Scientist: This site on an anti-sigma factor antagonist from Streptomycetaceae mixes greasy side chains with acidic loops and a helical arginine. How does a binder cover the nonpolar surface while satisfying the polar groups around it?

The target sequence is MAVNGNDFRTAVSRWDGQVTVAITGEIDLATAAELESRVKECLAHRPRRIDLDFAQVRFCDCSGAHTLERLHHQAQEEGVVLKVTDVRAPIVARLFDLSGLADLVDG

The starting design, a 72-residue minibinder, is MKKRFKELSEEEKEEFFRENPNGQDILEQLEFTKKMGKDEDAEVMKKKLRKVLKKEFPEDWEDILEYFFGEN

Folding the sequences together gives this model.
């Protein structure tokens, strides 16, 4: 019964110069642009740190990996620490390993 | 008159993907999925990629999948 991709959501929490973006669902060609736009909005406030909480991310592909690379690069240029936290799905962890995104993962 | 994907040279295959607006992203995902090997995670990625290929390359999607994952 599930329709894939329709449950993609983000929720932003802010405190003390830190931002957490909690992501739910799948990051792929259909959703990567929305994720990028939301995180760019957070970057515009120039926090000290943004954590992308992946606890509820079930899937991520090359579109997602490229989006994360672009965001990481932009954050570095602006002096913002950007990290991915709480990766639980094995397929997502594997994507990060194969894509060379280890520097993005915190812990 | 247009050649089928399986009839293209390696250089022509690169141009084939370049001619589609999403083609470079699709090519990269094909190559990435091939590097994953033959486990359950790779099958999940292939299943999602099949849907995209059917939409973007309706005449060639089977030949493209065979080229990247045919394994014989």

Colleague: It meets the site mainly with its second and third helices. All structures and binding changes here are computed, not measured.

Scientist: What does Q29L do, in the binder's second helix?

Colleague: Predicted affinity falls sharply, and no reliable complex emerges. The original Gln29 lies against the target's Asp61 and Cys62 and hydrogen-bonds to Ser63. Leucine is similar in size but lacks the amide, which suggests this spot needs polarity.

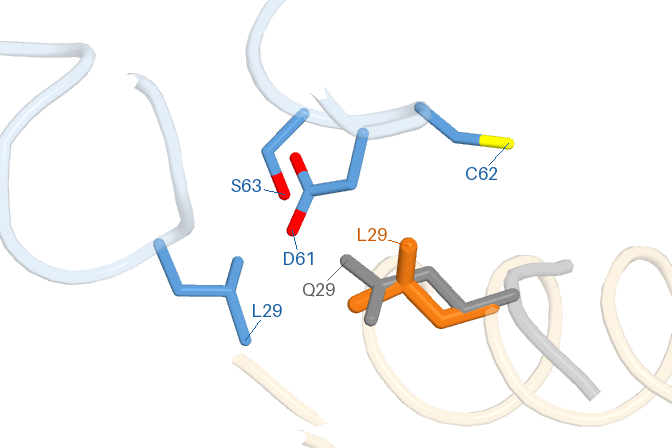
Q29L near target Asp61, Cys62 and Ser63, with the old side chain gray, the new one orange and target residues blue. Only one of the repeated predictions is pictured each time, with dashes for its possible hydrogen bonds; the discussion ignores those that don't recur across predictions.

Scientist: And E28H+F32H+D41F?

Colleague: That mutant scores far below the baseline, with its placement uncertain. It gives up Glu28, which hydrogen-bonds to target His66; Phe32, which covers target Cys62, Leu95 and Leu98; and Asp41, which forms a salt bridge with target Arg94. No single mutation can be blamed.

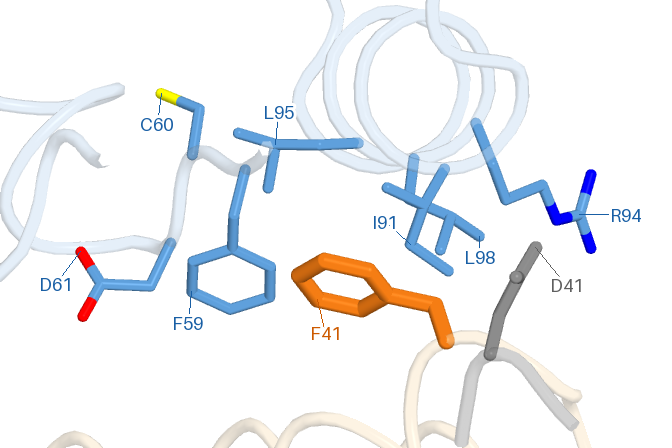
D41F amid target residues including Ile91, Arg94 and Leu95.

Scientist: What about M45H, in the third helix?

Colleague: It is a better predicted binder and becomes the baseline. Like methionine, His45 rests on the target's Phe59 and Ile91, but it also reaches Asp61. An imidazole, flat yet polar, plausibly suits this border between greasy and acidic surface. Binder Asp25 also settles against target Leu29.

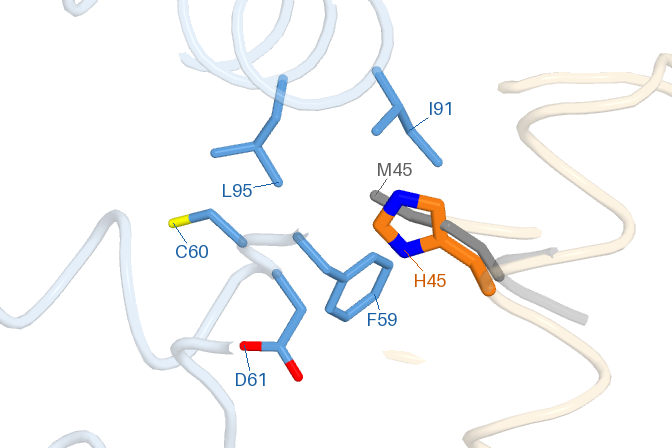
M45H beside target Phe59, Asp61 and Ile91.

Scientist: How does I26W+Q29Y+V44I compare?

Colleague: It underperforms badly in silico, with no trustworthy binding mode. In the baseline, Ile26 grazes target Leu29, Val44 sits on target Phe59 and Ile91, and Gln29 hydrogen-bonds to target Asp61, Ser63 and the Cys62 backbone. Crowding or the loss of that amide could be responsible, but the mutations aren't separated.

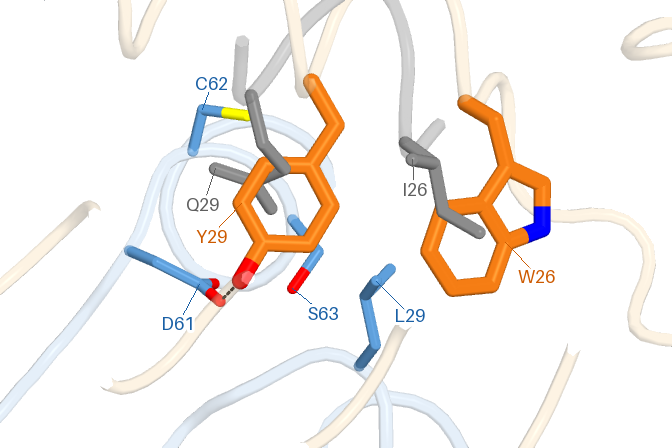
Q29Y and I26W near target Leu29, Asp61, Cys62 and Ser63.

Scientist: And E28N?

Colleague: It is predicted to be tolerated, with no real gain, so the baseline stays. Glu28 leans on target His66 and hydrogen-bonds to it, whereas the shorter, neutral asparagine only brushes Cys62. That bond appears dispensable here.

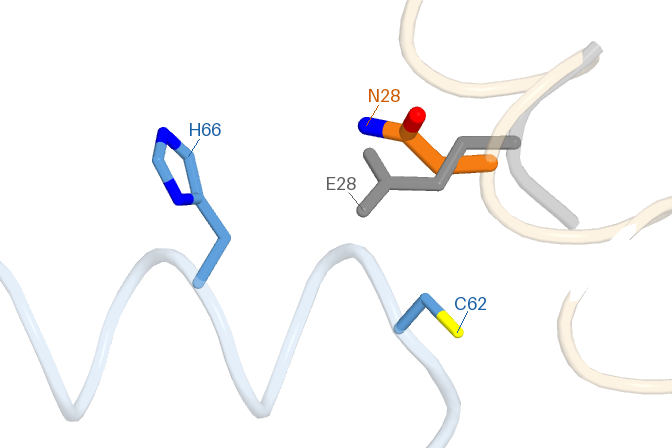
E28N with target Cys62 and His66.

Scientist: What happens with K48F, in the third helix?

Colleague: The mutant is a much poorer predicted binder and cannot be placed with confidence. Lys48 lays its chain against target Phe59 and pairs its charge with Glu26. A ring might pack there, but it offers that acid no partner.

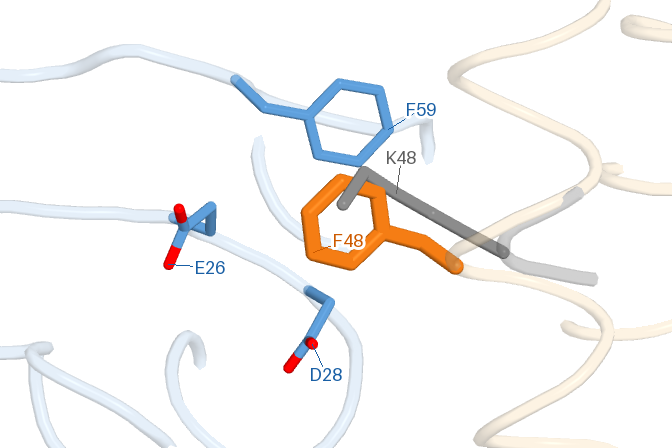
K48F with target Glu26, Asp28 and Phe59.

Scientist: And the charge reversal D41K?

Colleague: It is predicted to be severely damaging, leaving no dependable pose. Asp41 touches the target's Ile91 and forms a salt bridge with Arg94. Lysine would likely turn that attraction into repulsion.

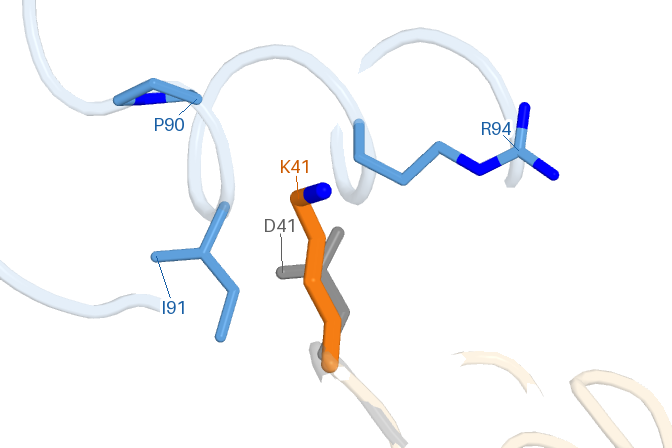
D41K with target Pro90, Ile91 and Arg94.

Scientist: What does D25A do, in the second helix?

Colleague: Predicted affinity rises, and this becomes the baseline. The contacts don't explain it: aspartate packs against target Leu29, alanine only skims Leu29 and Ser63, and binder Gln29 loses its hydrogen bonds to target Asp61 and Ser63. Alanine's preference for helices, or removing a charge near acidic loops, may help.

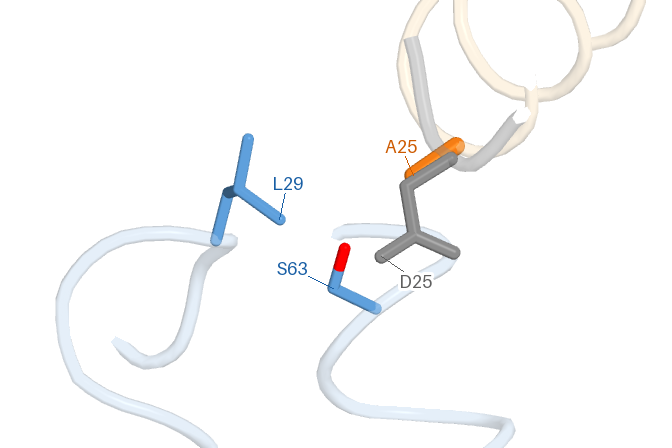
D25A with target Leu29 and Ser63.

Scientist: And F32I?

Colleague: It scores about level with the baseline and isn't kept. Isoleucine holds on to the target's Cys62 and Leu98 but loses Leu95. This patch seems to accept a smaller hydrophobic side chain in place of the ring.

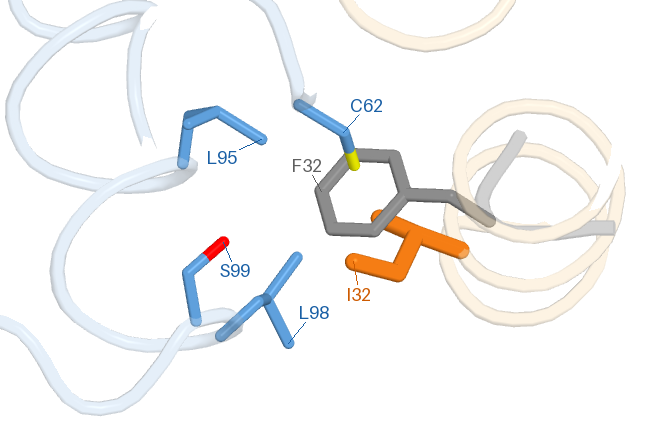
F32I with target Cys62, Leu95, Leu98 and Ser99.

Scientist: How does K48V fare?

Colleague: Predicted affinity drops steeply. Valine still touches target Phe59 and now meets target Asp28, but the salt bridge to Glu26 is gone. As with phenylalanine, a nonpolar side chain seems no substitute for the charge.

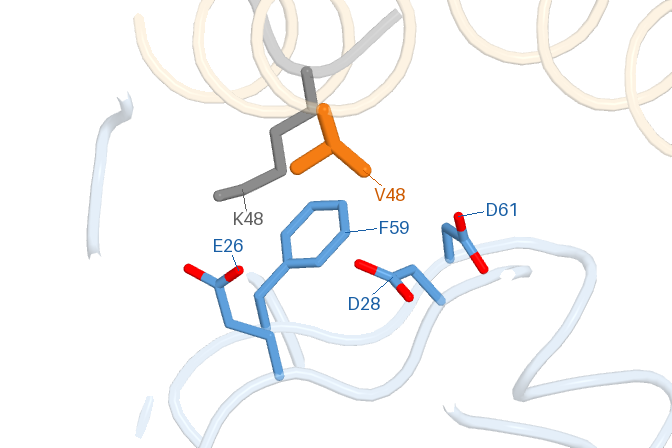
K48V with target Glu26, Asp28, Phe59 and Asp61.

Scientist: What about E28D+F32I+K35Q?

Colleague: It outperforms the baseline in silico, and all three mutations carry forward. The binder's shorter Asp28 keeps the hydrogen bond to target His66, while Ile32 now covers target Cys62, Leu95 and Leu98, as phenylalanine does. Position 35 has no lasting contact either way. F32I alone is neutral, and these contacts don't reveal where the gain comes from.

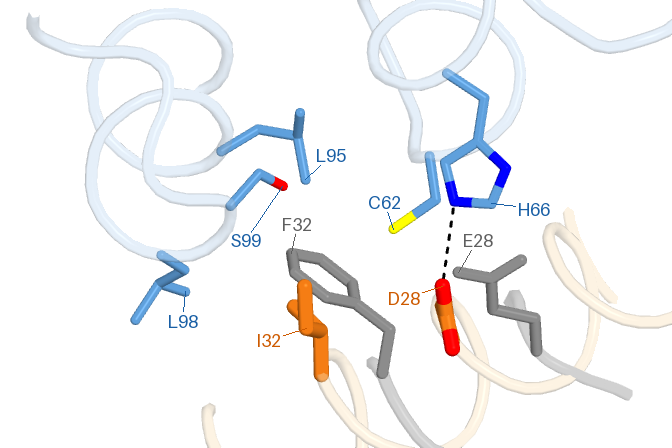
F32I and E28D with target Cys62, His66, Leu95 and Leu98.

Scientist: And A25T?

Colleague: That is predicted to be advantageous and becomes the baseline. Ala25 by now rests against target His66. Threonine hydrogen-bonds to that histidine and extends the packing to Cys62 and Ser63, so a small, uncharged side chain with a hydroxyl seems to fit well.

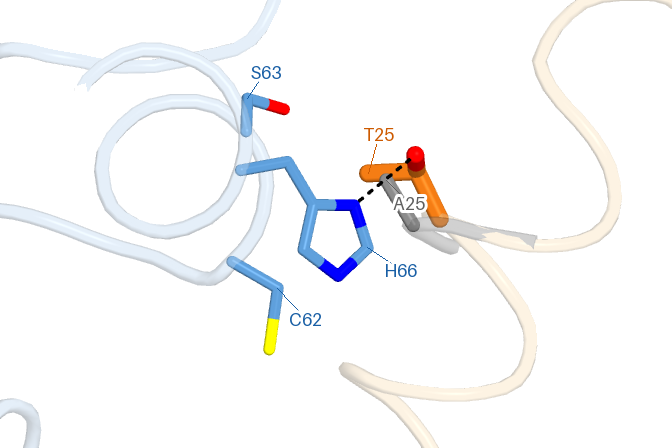
A25T with target Cys62, Ser63 and His66.

Scientist: What does Q29L do in this background?

Colleague: It scores far below the baseline. Leucine still lies against the target's Asp61 and Cys62 but cannot make glutamine's hydrogen bond to the Cys62 backbone. Binder Lys48 gains contact with target Asp28, while Thr25 slips off target Cys62 and Ile32 off Leu95. The amide probably helps seat the whole helix.

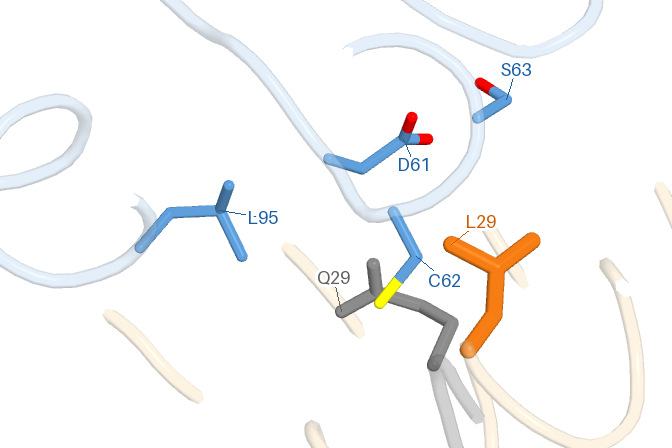
Q29L with target Asp61, Cys62, Ser63 and Leu95.

Scientist: And D28E+V44P+E56A?

Colleague: This is a far poorer predicted binder. Glu28 keeps the bond to target His66, and Pro44 touches target Phe59 and Ile91 as valine does. Position 56 loses a faint contact with target Leu29, which binder Val52 now meets. More strikingly, target Arg94 loses its salt bridge with Asp41 and its backbone hydrogen bond with Met36. Proline may distort the third helix, though its effect isn't isolated.

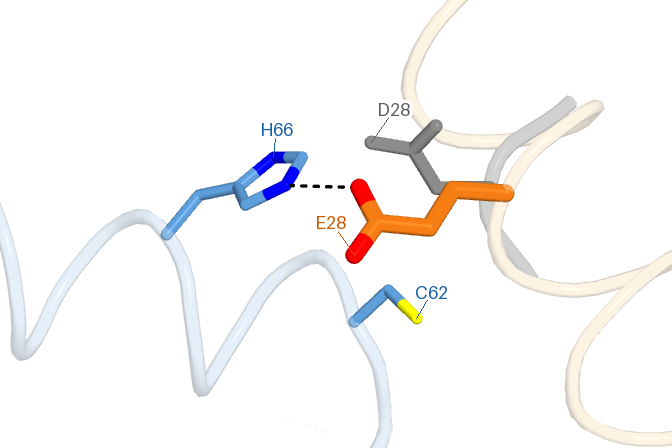
D28E with target Cys62 and His66.

Scientist: How about N22Q+D28R+K48T?

Colleague: Predicted affinity falls a long way, and no convincing complex forms. In the baseline, Asn22 touches target Leu29, binder Asp28 bonds to target His66, and Lys48 pairs with the target's Glu26 and Asp28. Losing lysine fits the earlier results at that position, but the other mutations may contribute.

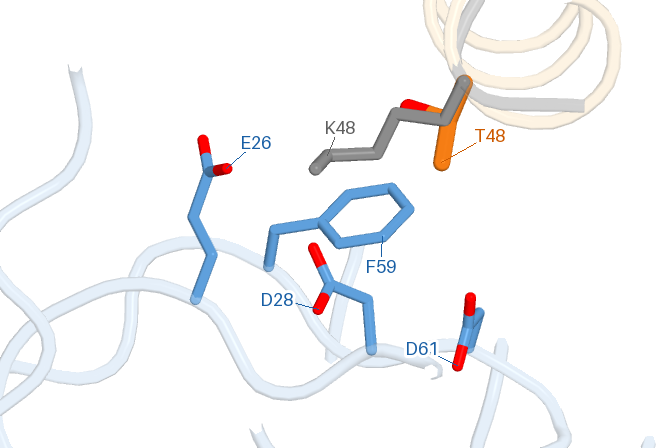
K48T, laid onto the earlier design's pose, with target Glu26, Asp28, Phe59 and Asp61.

Scientist: And K48R?

Colleague: Predicted affinity is essentially unchanged, so lysine stays. Arginine preserves the salt bridges to target Glu26 and Asp28 and the packing on Phe59, and binder Val52 gains contact with target Leu29. A long, positive side chain appears to be what matters.

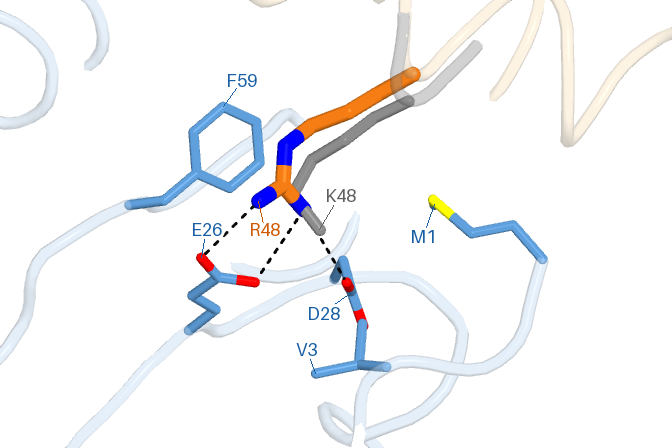
K48R with target residues including Glu26, Asp28 and Phe59.

Scientist: Which design is best overall?

Colleague: The one carrying D25T+E28D+F32I+K35Q+M45H. It scores far above the start, with a confidently modelled interface.

Its sequence is MKKRFKELSEEEKEEFFRENPNGQTILDQLEITKQMGKDEDAEVHKKKLRKVLKKEFPEDWEDILEYFFGEN

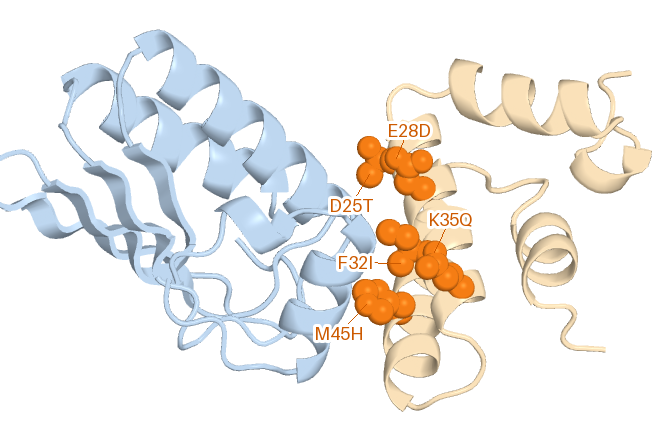
The whole final complex, with the target pale blue, the binder pale orange and side chains that differ from the start as orange spheres.

Scientist: So what does this target want from a binder?

Colleague: The predictions favor a hydrophobic center edged by matched polar groups. On the binder's second helix, they favor glutamine at 29 to bond with the target's Cys62 backbone, threonine at 25 facing His66, and isoleucine or phenylalanine at 32 over Cys62, Leu95 and Leu98. Position 28 is more forgiving, accepting aspartate, glutamate or asparagine.

On the third helix, they favor histidine at 45, which shares the target's Phe59 and Ile91 with Val44 and reaches Asp61. Position 48 needs lysine or arginine for target Glu26 and Asp28. Position 41 suits an acid facing target Arg94, which binder Met36 and Asp39 also engage, though neither is varied here.

The changes to avoid are leucine at 29, a positive charge at 41, a nonpolar side chain at 48 and, more tentatively, proline within the third helix.